The target is a signal transduction histidine kinase dimerisation/phosphoacceptor domain-containing protein from unclassified Nitrospinota.

Target sequence: MSNQLVSKLNLVTSDSINPMIVLSKDKESLLSQLAVTLNHEINNPLTGIVGSIELALMNTNNEVVKEMLNNAIQSAMRIKEVTNKLQKIKRVISKQYVGNTMMLDLEESTK

Starting nanobody, numbered sequentially along the chain: QVQLQESGGGLVQAGGSLRLSCAASGSISSNAILGWYRQAPGKLRELVAAILIFGNLYYADSVKGRFTISRDNAKNTVYLQMNSLKAEDTAVYYCNAARPSDAGLKEYWGQGTQVTVSS

Predicted structure:
């Protein structure tokens, strides 16, 4: 079966169900490489940011400041969770972001 | 509820070594910052060493190369190996665990153990 016919059938008959049926191994490899690269490139500076926040937290007695630093750590952990989910993508499922722009649905793409 | 208990303090000659232990009564989460503080007479409590959430280690400049912090998850214990001790290391040493969470920061402190370094 030609790749052109398969791609055309997926677009017409099962767009919402089969966005990933025709994902080639070359595209899967590229997505995997991109996910690993982004995870690595984001997690390195993120580790430095969290480390600085942790040290600030350990060196203050001000309870209001401690709460602010705790909130910053929680935000950083959410970023790390997102980058870790990128490495677990098993299929490409998209959702609407703003206007005509689409984005990955990380929850559905990691199932 | 986590309770922390330090041990291993005592009197030691300058140049000697001690190993402090901090046993936890409950499981210490991997999301906790683990620290050793010390307070000398007439001084403020200061952070000496820490294990950060992602595993990086911190040491105060005054102890770098002489002190080593570590943990044994199986024993629920944090250690401070103190080598090449100096008189200025004399202090009460406190173990601390700080757990950030969506519900707020939880901190746990030990009662402290005295370290006295004689010249």
């Amino acid at each position: 079966m030609s790749n052109q016919l398969v791609s055309k059938l997926n677009l017409v008959t099962s767009d919402s169900i089969n966005p990933m049926i025709v994902l080639s191994k070359d595209k899967e490899s590229l997505l995997s490489q991109l996910a690993v690269t982004l995870n690595h490139e984001i997690n390195n500076p993120l580790t430095g940011i969290v480390g600085s926040i942790e040290l600030a937290l350990m060196n203050t007695n001000n309870e209001v400041v401690k709460e602010m630093l705790n909130n910053a750590i929680q935000s950083a952990m959410r970023i790390k969770e997102v980058t870790n989910k990128l490495q677990k993508i098993k299929r490409v499922i998209s959702k609407q972001y703003v206007g005509n722009t689409m984005m990955l649905d990380l929850e559905e793409s990691t199932k | 509820q986590v309770q922390l208990q330090e041990s291993g303090g005592g009197l030691v000659q300058a140049g000697g070594s001690l190993r402090l232990s901090c046993a936890a009564s409950g499981s210490i989460s991997s999301n906790a910052i683990l620290g050793w503080y010390r307070q000398a007479p007439g001084k403020l409590r200061e952070l000496v060493a820490a294990i950060l959430i992602f595993g990086n280690l911190y040491y105060a400049d005054s102890v770098k190369g002489r002190f080593t912090i570590s943990r044994d998850n199986a024993k629920n214990t944090v250690y401070l190996q103190m080598n090449s001790l100096k008189a200025e290391d004399t202090a009460v040493y406190y173990c601390n665990a700080a757990r950030p969470s969506d519900a707020g920061l939880k901190e746990y402190w030990g009662q402290g153990t005295q370290v006295t370094v004689s010249s």

All structures and binding outcomes here are computed predictions, and none comes from an assay.

The first trial changes the nanobody's CDR3, aspartate 102 to histidine and glutamate 107 to tyrosine, and is computed to be strongly unfavorable. No reliable bound arrangement emerges. Asp102 only grazes target Gln74, but Glu107 forms a salt bridge with target Lys66. Losing that pairing may outweigh any relief of repulsion from target Glu63.

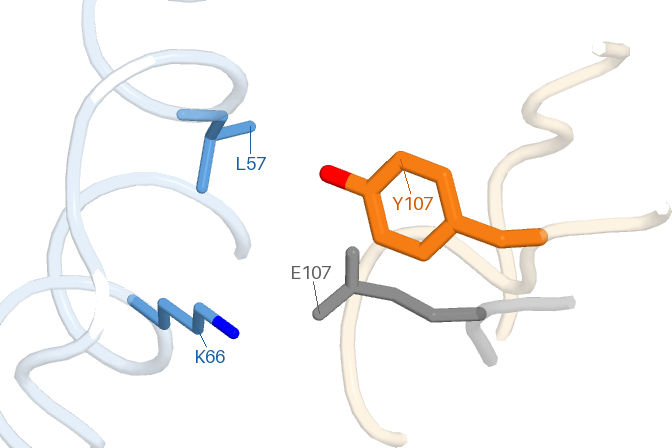
Glutamate 107 to tyrosine near target Leu57 and Lys66, with the old side chain gray, the new one orange and target residues blue. Dashes in these pictures mark polar contacts in a single prediction; some don't hold up in repeat predictions, and the text doesn't count them.

Isoleucine 53 to threonine in CDR2, with serine 101 to lysine in CDR3, gives a poorer predicted binder. Both positions keep their backbone hydrogen bonds, to target Glu54 and Asn70 respectively. Thr53 adds a hydrogen bond to Glu54 but gives up isoleucine's packing against target Met77, possibly a bad exchange.

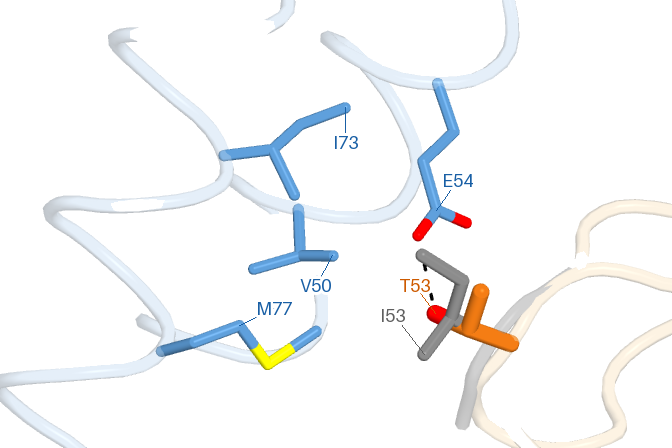
Isoleucine 53 to threonine, with target Val50, Glu54, Ile73 and Met77.

Pairing leucine 52 to isoleucine with isoleucine 53 to threonine is predicted to destabilize the complex. Ile52 extends its contact from target Glu54 to Gly51 and Leu55, and Thr53 again adds a hydrogen bond to Glu54. However, both Thr53 and the binder's Phe54 lose target Met77. Both threonine variants thus suggest that nonpolar contact with this methionine matters.

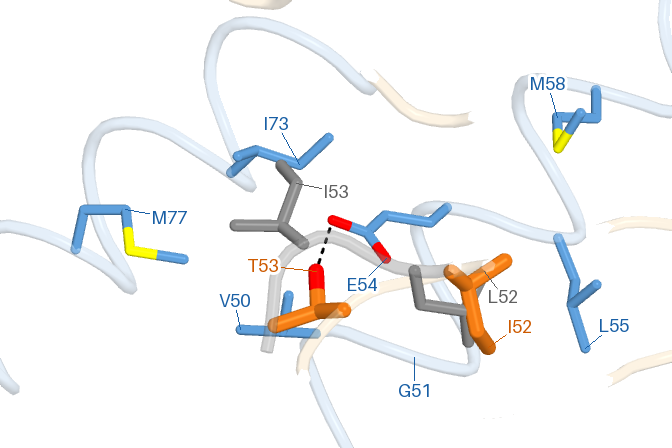
Leucine 52 to isoleucine and isoleucine 53 to threonine, near target Glu54, Leu55 and Met77.

With isoleucine 53 to phenylalanine, tyrosine 58 to isoleucine and alanine 98 to asparagine, the nanobody is expected to be a much weaker binder. Its placement becomes uncertain. In the parent sequence, these positions meet target Glu54 and Met77, Leu55, and the edge of Leu57 and Met58, respectively. A bulky ring at 53 or a polar amide at 98 could suit those surroundings badly.

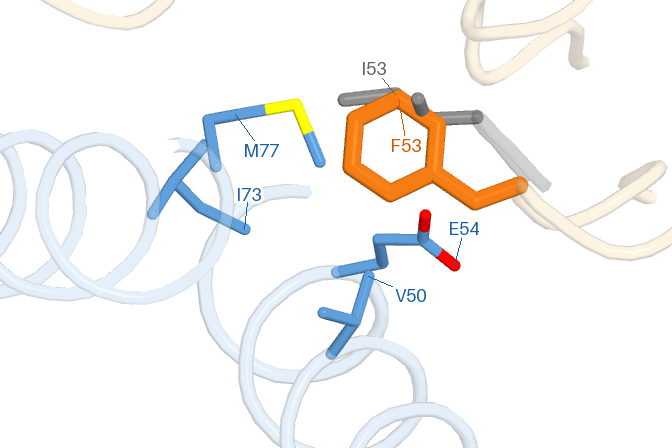
Isoleucine 53 to phenylalanine, with target Val50, Glu54, Ile73 and Met77.

Glycine 35 to aspartate in CDR1, together with leucine 52 to isoleucine, is computed to be highly unfavorable. No dependable complex is modelled. Ile52 was compatible with a bound arrangement earlier, so suspicion falls on Asp35, which puts a charge where glycine just brushes the hydrophobic target Met58.

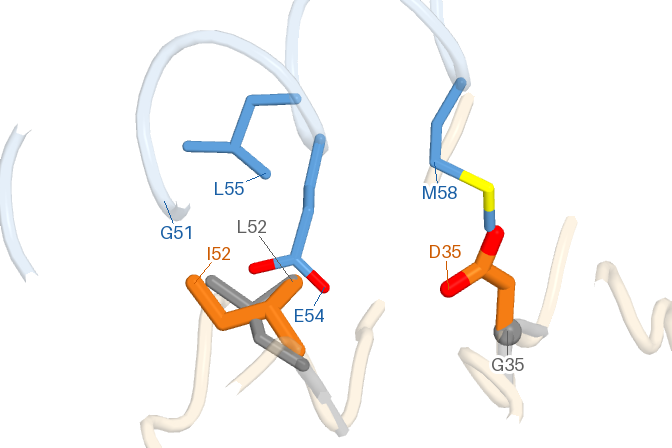
Glycine 35 to aspartate and leucine 52 to isoleucine, overlaid on the parent's pose near target Glu54 and Met58.

Changing glycine 35 to serine, phenylalanine 54 to methionine and serine 101 to arginine yields a far poorer predicted binder, with no convincing binding mode. The parent's Phe54 lies against target Thr47, Val50, Met77 and Lys80, a broad surface that a flexible methionine may cover less well. The other substitutions, beside target Met58 and Asn70, could also contribute.

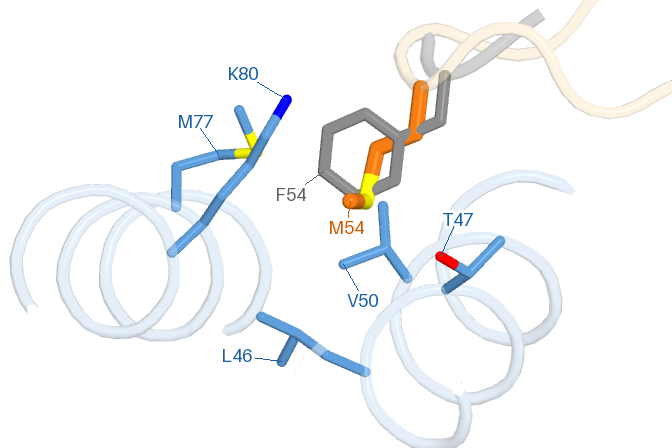
Phenylalanine 54 to methionine, with target Leu46, Thr47, Val50, Met77 and Lys80.

Isoleucine 33 to arginine in CDR1, with tyrosine 58 to phenylalanine, is predicted to destabilize the complex. Phe58 still rests on target Leu55. Arg33 keeps target Met58 but loses Glu54, despite their opposite charges. The nanobody shifts, gaining contacts with target Leu46, Thr47 and Gln74 while losing hydrogen bonds to Met58 and Asn70 and packing on Ile73. Arginine may be too long here.

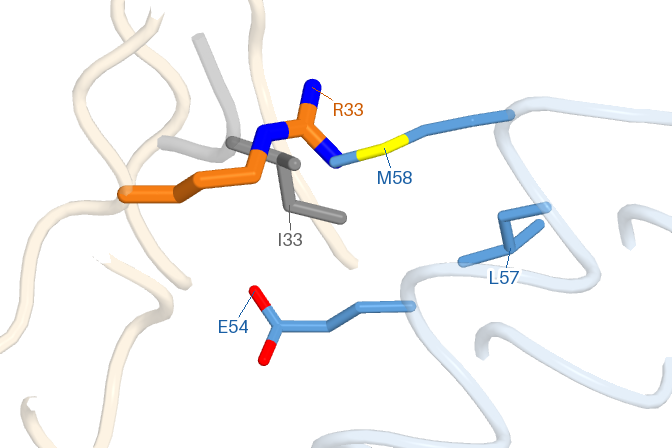
Isoleucine 33 to arginine, with target Glu54, Leu57 and Met58.

The next trial combines isoleucine 33 to methionine, leucine 52 to lysine and tyrosine 58 to valine, and is expected to give a much weaker binder. The complex cannot be modelled with confidence. The original side chains cover target Glu54, Leu55 and Met58, and reshaping them all while adding a charge probably spoils that fit.

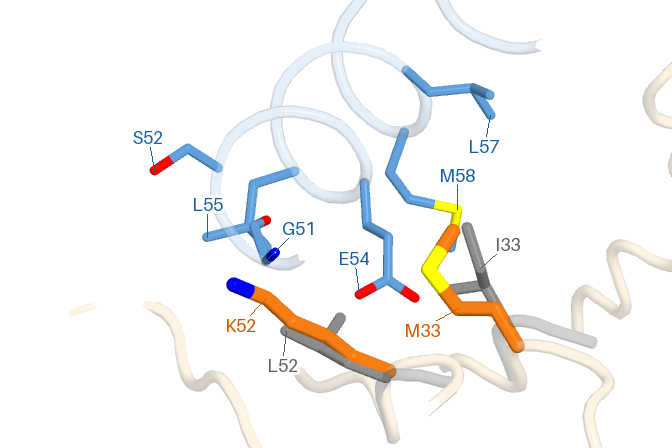
Isoleucine 33 to methionine and leucine 52 to lysine, overlaid on the parent's pose near target Glu54, Leu55 and Met58.

Isoleucine 33 to threonine, asparagine 56 to aspartate and tyrosine 58 to histidine are together predicted to stabilize the complex, and this becomes the parent sequence. Threonine, β-branched like isoleucine, preserves packing on target Glu54 and Met58 while adding a hydrogen bond to Glu54. His58 retains target Leu55, Asp56 loses a marginal contact with target Thr47, and binder Ala50 now meets Met58. A polar bond gained without sacrificing packing is a plausible explanation, though no substitution is tested alone.

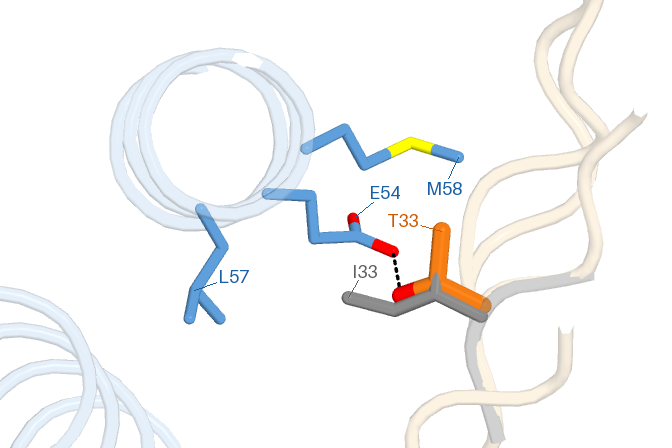
Isoleucine 33 to threonine, with target Glu54, Leu57 and Met58.

Alanine 32 to valine in CDR1 and alanine 98 to isoleucine in CDR3 make a better predicted binder, and both are carried into the parent sequence. Neither alanine has a persistent target contact at this stage. Val32 still has none, and Ile98 only skims target Met58, so the contacts do not explain the gain.

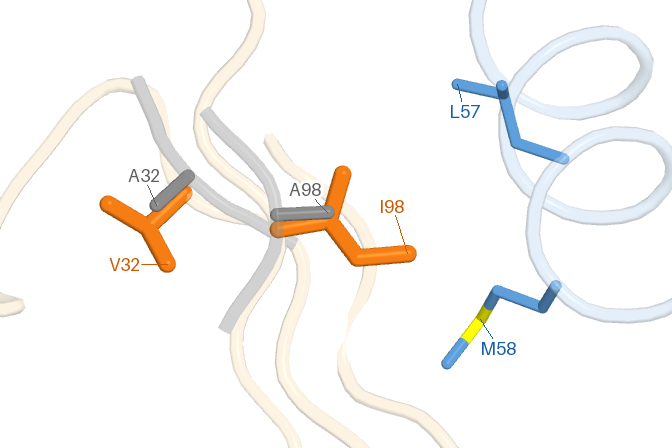
Alanine 98 to isoleucine and alanine 32 to valine, with target Leu57 and Met58.

Serine 29 to glycine with aspartate 102 to isoleucine is computed to be essentially neutral, so the parent sequence stays. Position 29 remains off the interface. Ile102 packs against target Gln74, which aspartate only grazed, and binder Ile98 settles against target Met58, but the added contact brings no clear benefit.

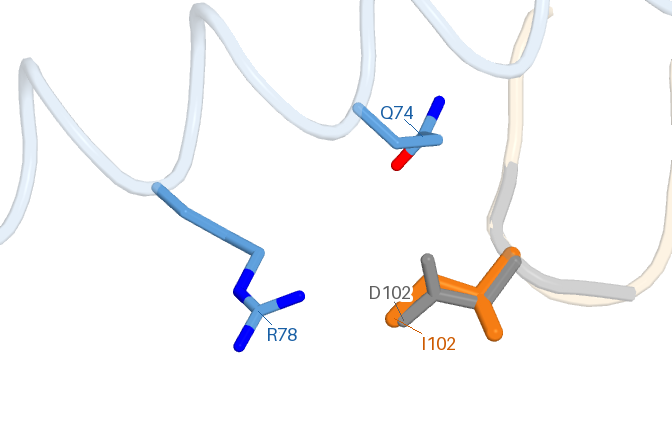
Aspartate 102 to isoleucine, with target Gln74 and Arg78.

Glycine 35 to methionine and asparagine 96 to phenylalanine are computed to be unfavorable. Both original residues lightly touch target Met58. Met35 now packs against it, while Phe96 makes no lasting contact. The binder's Thr33 and Tyr37 lose their packing on Met58, and its Leu52 loses target Leu55, suggesting that the added bulk displaces existing contacts.

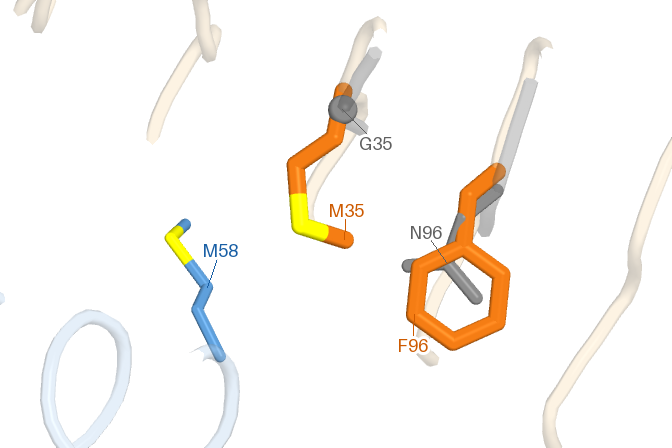
Glycine 35 to methionine and asparagine 96 to phenylalanine, with target Met58.

Serine 101 to phenylalanine plus glycine 104 to histidine is expected to produce a weaker binder. The backbone hydrogen bond from position 101 to target Asn70 disappears, and the new rings only skim target Glu67, Asn70 and Gln74. Binder Ile53 also loses target Met77. The larger residues may unseat CDR3.

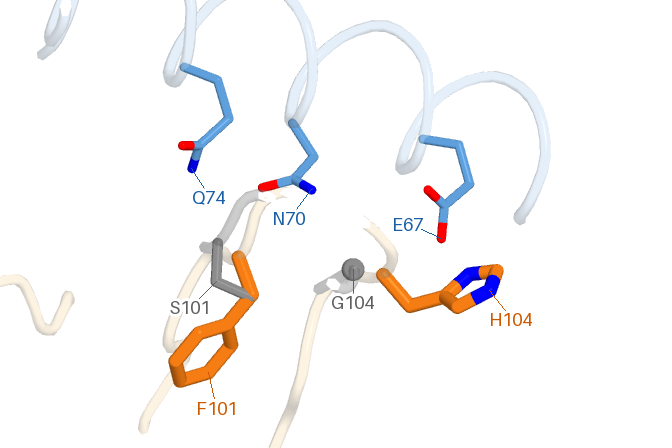
Serine 101 to phenylalanine and glycine 104 to histidine, with target Glu67, Asn70 and Gln74.

Asparagine 31 to methionine, threonine 33 to histidine and aspartate 102 to serine are predicted to destabilize the complex severely, leaving its arrangement unresolved. Asn31 and Asp102 are peripheral, near target Met77 and Gln74. The likelier cause is position 33, where a ring may not reproduce threonine's compact fit against target Glu54 and Met58.

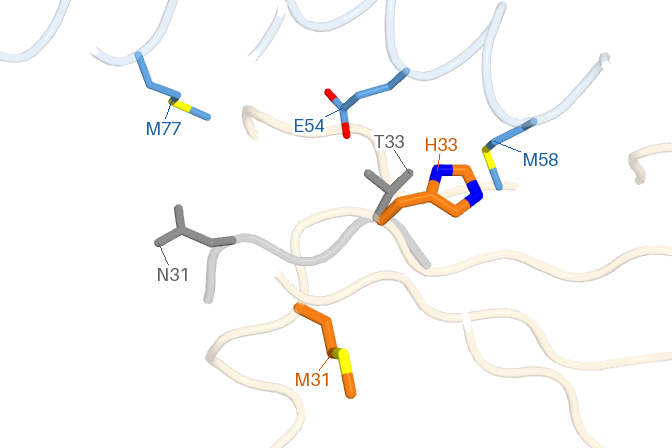
Threonine 33 to histidine and asparagine 31 to methionine, overlaid on the parent's pose near target Glu54, Met58 and Met77.

Leucine 52 to tyrosine with leucine 105 to tryptophan makes a far poorer predicted binder, for which no credible pose is found. In the parent sequence, Leu52 fits against target Gly51, Glu54 and Leu55, and Leu105 against Leu57, Lys66 and Asn70. Either site may lack room for an aromatic ring.

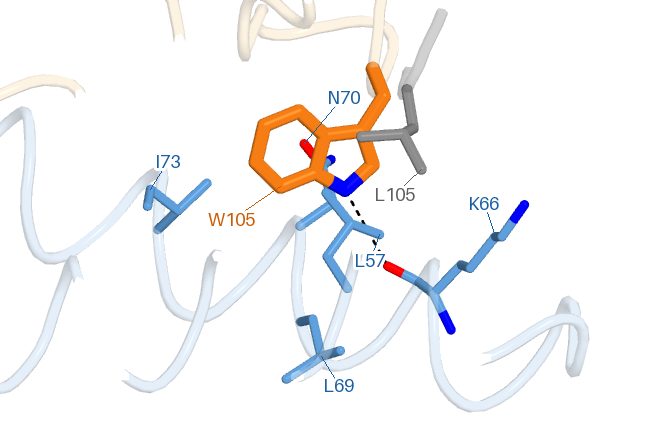
Leucine 105 to tryptophan, with target Leu57, Lys66, Leu69, Asn70 and Ile73.

Alanine 50 to tyrosine, proline 100 to glutamine and aspartate 102 to leucine are computed to be strongly unfavorable. The nanobody again has no well-defined placement. Tyrosine could crowd target Met58, where Ala50 packs, and glutamine removes a rigid proline that rests on target Ile73. Leu102 is less suspect, since isoleucine was tolerated there.

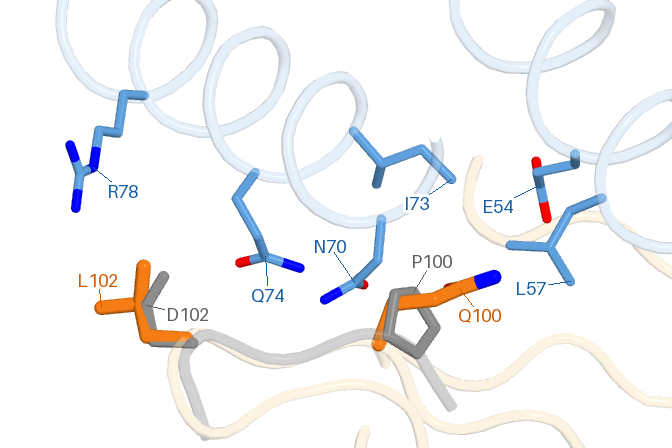
Proline 100 to glutamine and aspartate 102 to leucine, near target Asn70, Ile73 and Gln74.

The best design carries Val32, Thr33, Asp56, His58 and Ile98. It is expected to be a stronger binder than the start, although its modelled interface is only moderately confident.

Its sequence is: QVQLQESGGGLVQAGGSLRLSCAASGSISSNVTLGWYRQAPGKLRELVAAILIFGDLHYADSVKGRFTISRDNAKNTVYLQMNSLKAEDTAVYYCNAIRPSDAGLKEYWGQGTQVTVSS

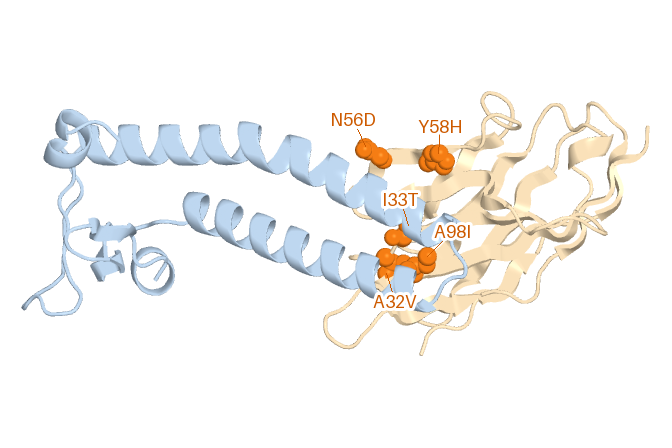
The whole final complex, with the target pale blue, the binder pale orange and side chains that differ from the start as orange spheres.

The predictions favor a binder that fits closely along this target's helices. Target Met58 is surrounded by the binder's Thr33, Leu47, Ala50 and Tyr37, which also hydrogen-bonds to its backbone, and positions 35 and 50 seem best kept small. Target Glu54 suits a compact hydrogen-bond donor at 33 and the backbone of 53, while Leu55 takes an aliphatic residue at 52 and a ring at 58. Around target Met77, the favored pair is Ile53 and aromatic Phe54. In CDR3, the predictions favor Pro100 on target Ile73, a small residue at 101 with its backbone bonded to Asn70, Leu105 against Leu57, and an acid at 107 facing Lys66.

Because every trial combines substitutions, these preferences remain inferences. The predictions argue against crowding Met58, enlarging the well-seated leucines, and trading nonpolar packing on Met77 for an extra hydrogen bond.